Client: My target is a DUF1919 domain-containing protein from Campylobacter coli, or possibly one domain of it: MISIFSNNCIAGFLYCDYKIKFLSPTINLQLTPVDFIKMCSHLDYYLSLEIKEIKVDDKVLSKFKDVGGGNNINFPVGMLGDLMIFFQHYKNINEAIEKWNYRKNRIVKKKYIIMNYINYEAYPCHKDFQEIIAMFKEVPYEKKFFYILLKI

The starting design is a 73-residue minibinder: HPNEKFLVIIYAFDRGEEEKFVFVYDTLKEAKEFIGLSSRIVARLRFALSDEELDRMFEQVLREFEEERRKQQ

How does it sit?

Consultant: Its first strand pairs backbone to backbone with the target's stretch from E142 to I152. Its first helix lies across the target's Y117, F145, Y147 and L149 and reaches L14, Y18 and I20. All structures and binding outcomes here are computed predictions, not measurements. Each trial makes one mutation in the reference, the best design so far.

Client: Could K32→R weaken the interaction?

Consultant: Unlikely; predicted binding stays similar. In the first helix, K32 rests against the target's L149, while arginine only grazes it, so that contact seems to matter little. The starting design remains the reference.

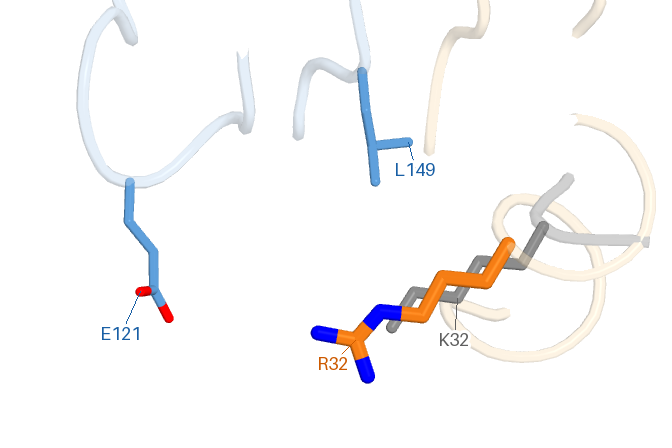
K32→R near the target's E121 and L149, with the old side chain gray, the new one orange and target residues blue. Here and below, any dashes link polar atoms that lie close in one sampled model; the text follows the consensus of the predictions, so the two can differ.

Client: Does F13→L weaken or strengthen binding?

Consultant: It weakens it in the prediction, so F13 stays. Both side chains on this first-strand position meet the target's F136, K137 and K144, but leucine probably covers them less fully than a flat ring. The binder's L28, R44 and F47 also lose contacts.

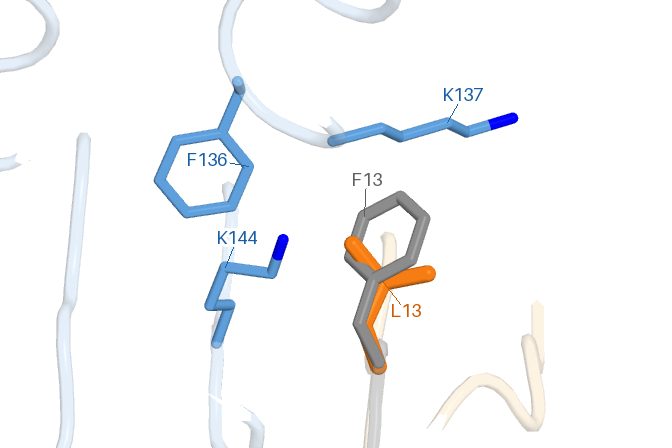
F13→L with the target's F136, K137 and K144.

Client: Is V61→I likely to hurt the interaction?

Consultant: No, it is expected to stay about the same. Neither residue makes a lasting target contact from this spot in the second helix. The binder's F47 loses touch with the target's Y18, at no evident cost. The reference is unchanged.

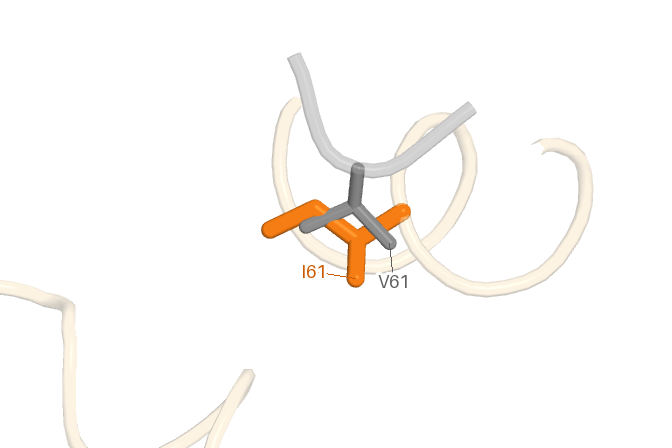
V61→I, with the old binder laid onto the new pose and no target residue close enough to draw.

Client: How does binding shift, if at all, with F13→W?

Consultant: Predicted binding shifts upward, and this becomes the reference. Tryptophan keeps phenylalanine's contacts with the target's F136, K137 and K144, and its broader ring plausibly covers more of the aromatic and the lysine stems. Elsewhere, the binder's S39 gains a hydrogen bond to the target's Y117 and F47 meets its Y15, while R44 loses a hydrogen bond to its Y18.

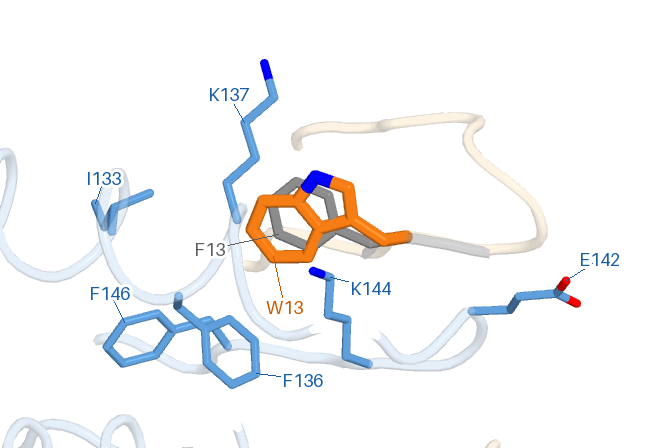
F13→W among target residues including I133, F136, K137 and K144.

Client: Could W13→Q weaken the interaction?

Consultant: Yes, the predicted loss is large, so W13 stays. Glutamine keeps the backbone hydrogen bond and contact with the target's K144 but lets go of F136 and K137. The binder's F47 also loses contacts. Taken with leucine, this suggests the site wants a broad hydrophobic ring.

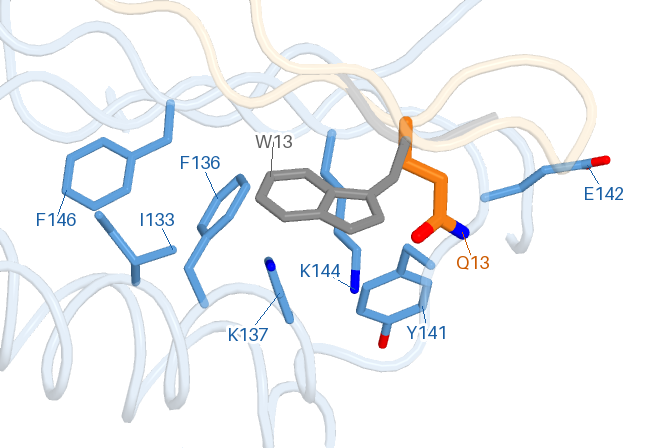
W13→Q with the target's F136, K137, K144 and their neighbors.

Client: Does A43→G weaken or strengthen binding?

Consultant: It strengthens modelled binding, and G43 joins the reference. Alanine in the first helix touches the target's L14, whereas glycine only brushes its I4. The binder's W13 and D14 gain contact with the target's F146 and K143 respectively, while R40, R44 and R46 each lose some. Removing the methyl may let the helix settle differently, but the contacts don't clearly explain the gain.

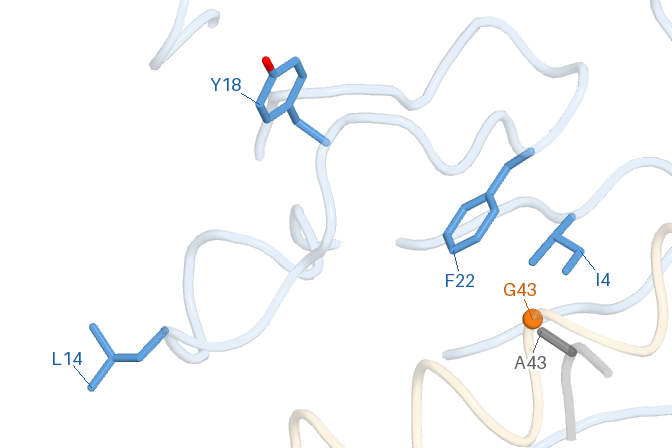
A43→G near the target's I4, L14, Y18 and F22.

Client: Is V42→I, next door, likely to hurt?

Consultant: Yes, it is predicted to hurt badly, so V42 stays. Valine nestles against the target's M115 and F145; isoleucine keeps only F145, and the binder's L45 comes away from the target's I113. The binder's R44 regains the target's Y18, but the extra carbon probably overfills a snug space.

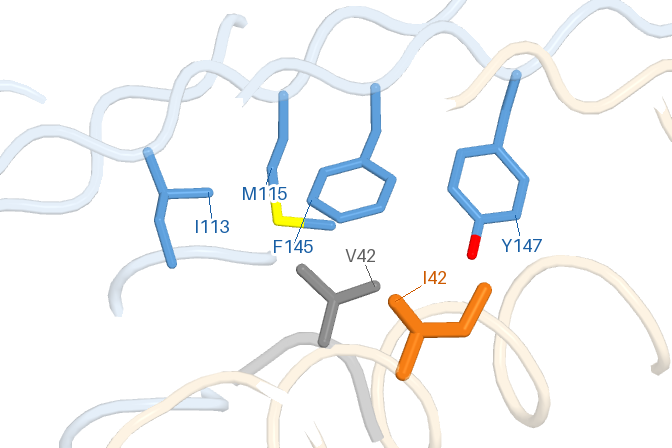
V42→I with the target's I113, M115, F145 and Y147.

Client: How does binding shift with F58→L?

Consultant: It hardly shifts in the prediction, and the reference stands. From the second helix, both residues lean on the target's K143 and F145, so a smaller hydrophobic side chain seems sufficient.

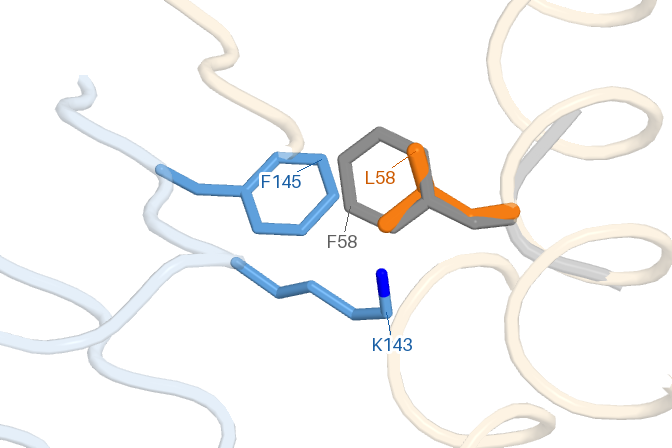
F58→L beside the target's K143 and F145.

Client: Could A48→T weaken the interaction?

Consultant: Yes, it is expected to weaken it sharply, so A48 stays. In the loop after the first helix, alanine forms a backbone hydrogen bond with the target's M1. Threonine loses it and just skims the target's Y18. The pose moves, and despite new contacts elsewhere, the binder's R46 loses its backbone bond to the target's I2. A branched side chain may not suit this turn.

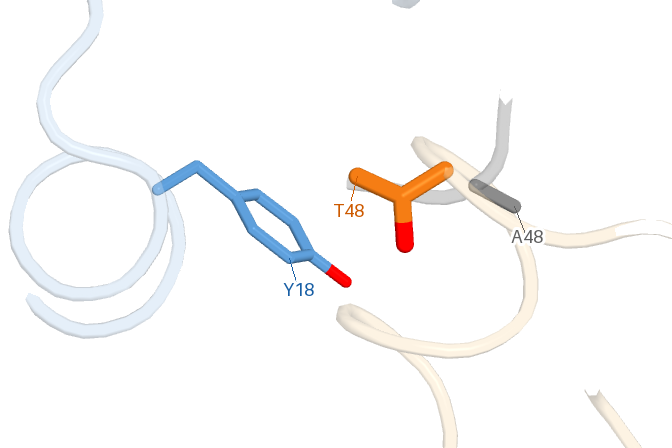
A48→T near the target's Y18, with the old binder laid onto the new pose.

Client: Does I35→V weaken or strengthen binding?

Consultant: Neither; computed binding is steady, and I35 is kept. Isoleucine in the first helix lies against the target's Y147 and L149. Valine keeps Y147 and trades L149 for Y117, apparently an even exchange of hydrophobic contact.

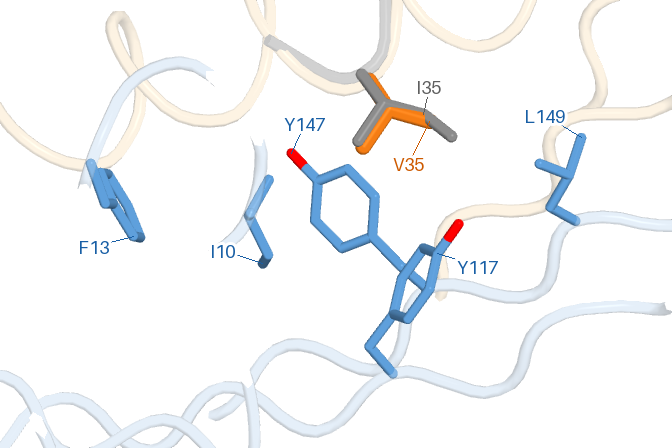
I35→V with target residues including Y117, Y147 and L149.

Client: Is R46→L likely to hurt the interaction?

Consultant: No, it is predicted to help, and this becomes the reference. Near the end of the first helix, arginine touches the target's I4 and makes a backbone hydrogen bond with I2. Leucine gives up that bond but tucks among the target's I2, I4, L14, Y15 and I20. Such an oily pocket likely suits it better than a charged group.

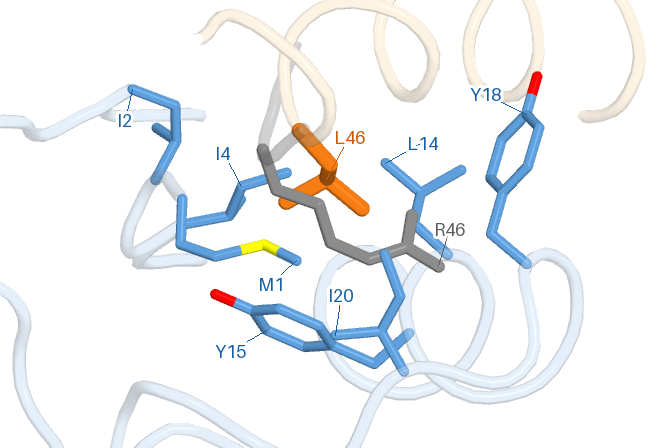
R46→L among target residues including I2, I4, L14, Y15 and I20.

Client: How does binding shift with its neighbor, L45→M?

Consultant: There is no real predicted shift, so L45 stays. Leucine contacts the target's I113. The longer methionine also reaches K143 and F145, but more contact need not mean a better fit.

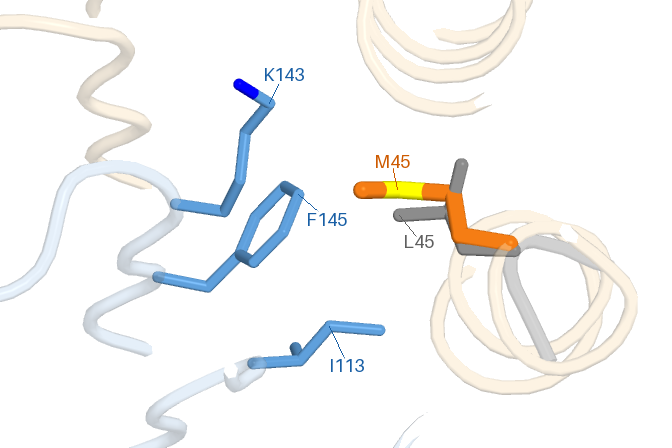
L45→M with the target's I113, K143 and F145.

Client: Could L28→K weaken the interaction?

Consultant: Unlikely; it should stay similar in the model, and the reference holds. Early in the first helix, leucine sits against the target's Y120. Lysine keeps that contact and adds a hydrogen bond to Y120 and a salt bridge with the target's E121. Shedding water from those groups may cancel the benefit.

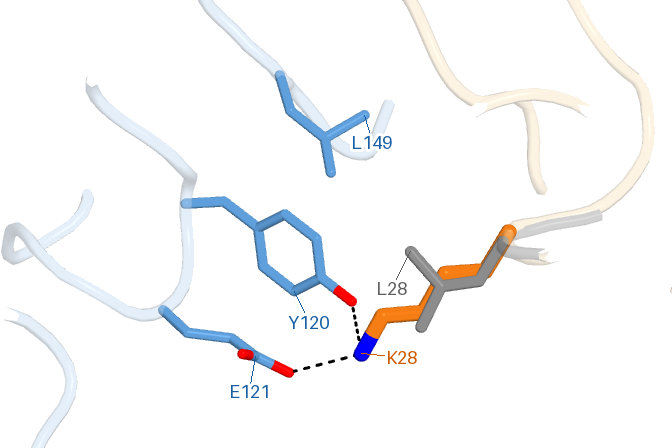
L28→K near the target's Y120, E121 and L149.

Client: Does R15→K weaken or strengthen binding?

Consultant: Neither, by prediction, so R15 remains. In the loop after the first strand, both residues touch the target's E142 and hydrogen-bond to its backbone. Both also leave a positive charge near its K143, so little changes chemically.

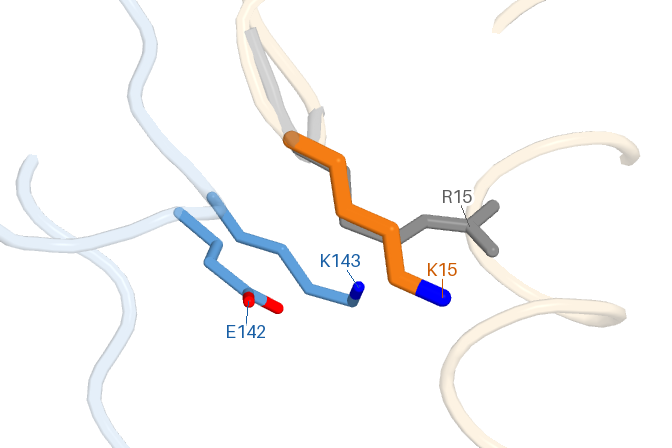
R15→K beside the target's E142 and K143.

Client: Is I9→V likely to hurt?

Consultant: No, the modelled interaction is about the same, and I9 stays. Valine preserves the backbone hydrogen bond to the target's I148 and also rests against that residue. Both are branched side chains well suited to a strand.

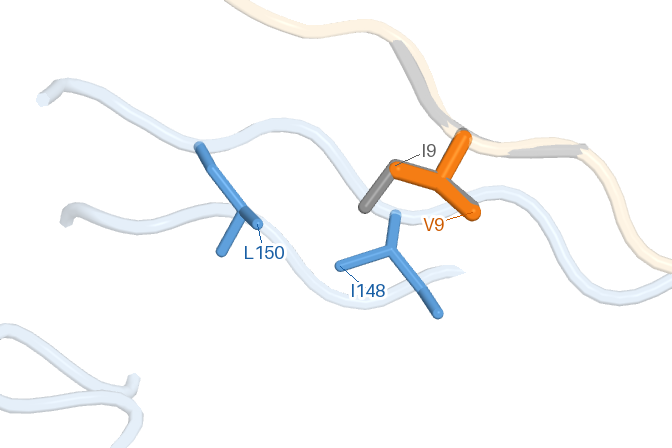
I9→V with the target's I148 and L150.

Client: How does binding shift with Y11→F?

Consultant: Predicted binding holds level, and Y11 is kept. Both rings extend from the first strand onto the target's I133 and I148, and the backbone bond to F146 persists. The hydroxyl appears dispensable.

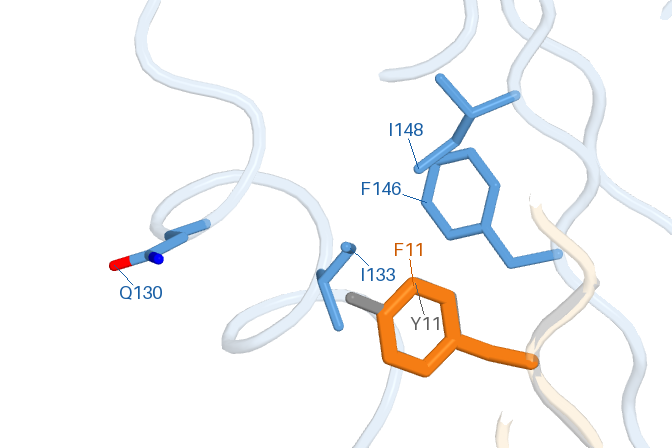
Y11→F with the target's Q130, I133, F146 and I148.

Client: Could Y11→P weaken the interaction?

Consultant: Yes, the prediction is far weaker, so Y11 stays. Proline still meets the target's I133 and I148, now touches F146, and retains a backbone bond to it. But it has no amide hydrogen to donate and fits strands poorly, so it probably strains the pairing. Further along, the binder's W13 loses the target's F146, and D14 no longer lies against its K143.

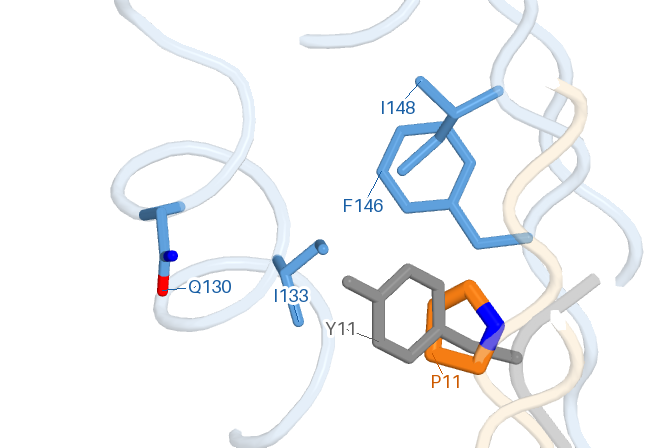
Y11→P with the target's Q130, I133, F146 and I148.

Client: Does K5→Q weaken or strengthen binding?

Consultant: Neither; it is predicted to be steady, so K5 remains. At the start of the first strand, both residues touch the target's I152 and bond to its backbone. The charge seems unimportant.

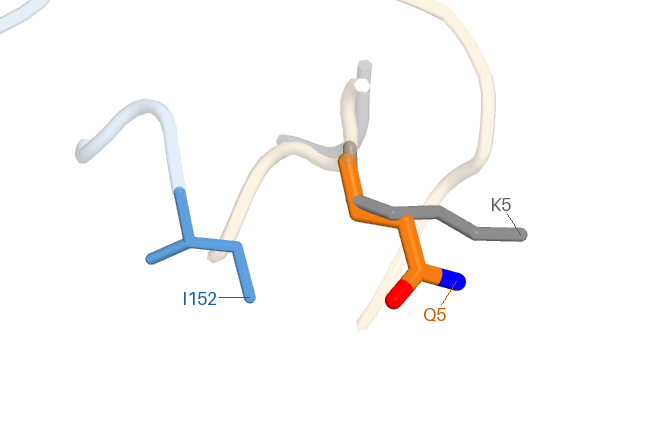
K5→Q beside the target's I152.

Client: Which design is best overall?

Consultant: The one carrying F13→W, A43→G and R46→L. It is predicted to bind far better than the start, with a confidently modelled interface. Its sequence is: HPNEKFLVIIYAWDRGEEEKFVFVYDTLKEAKEFIGLSSRIVGRLLFALSDEELDRMFEQVLREFEEERRKQQ

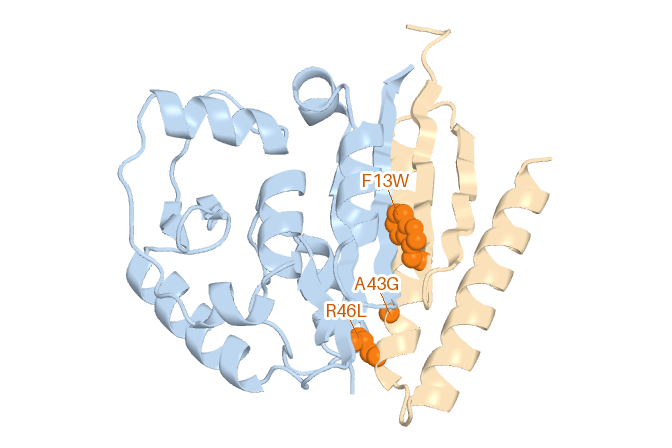
The final complex, with the target pale blue, the binder pale orange and the side chains that differ from the start as orange spheres.

Client: What does this target want from a binder?

Consultant: The predictions favor an unbroken strand paired with the target's E142 to I152, backed by well-fitted hydrophobic side chains. On the binder, position 13 does best with tryptophan against the target's F136, K137 and K144, and position 11 takes either aromatic tried. Position 46 favors leucine in the pocket around the target's I4, L14 and Y15. Nearby, smaller residues fare better: valine at 42, glycine at 43 and alanine at 48.

Binder positions 5, 9, 15, 28, 32, 35, 45, 58 and 61 tolerate the mutations tried without a predicted gain, even with an added salt bridge at 28. The predictions argue against proline at 11, a smaller or polar residue at 13, a return to arginine at 46, and extra bulk at 42, 43 or 48.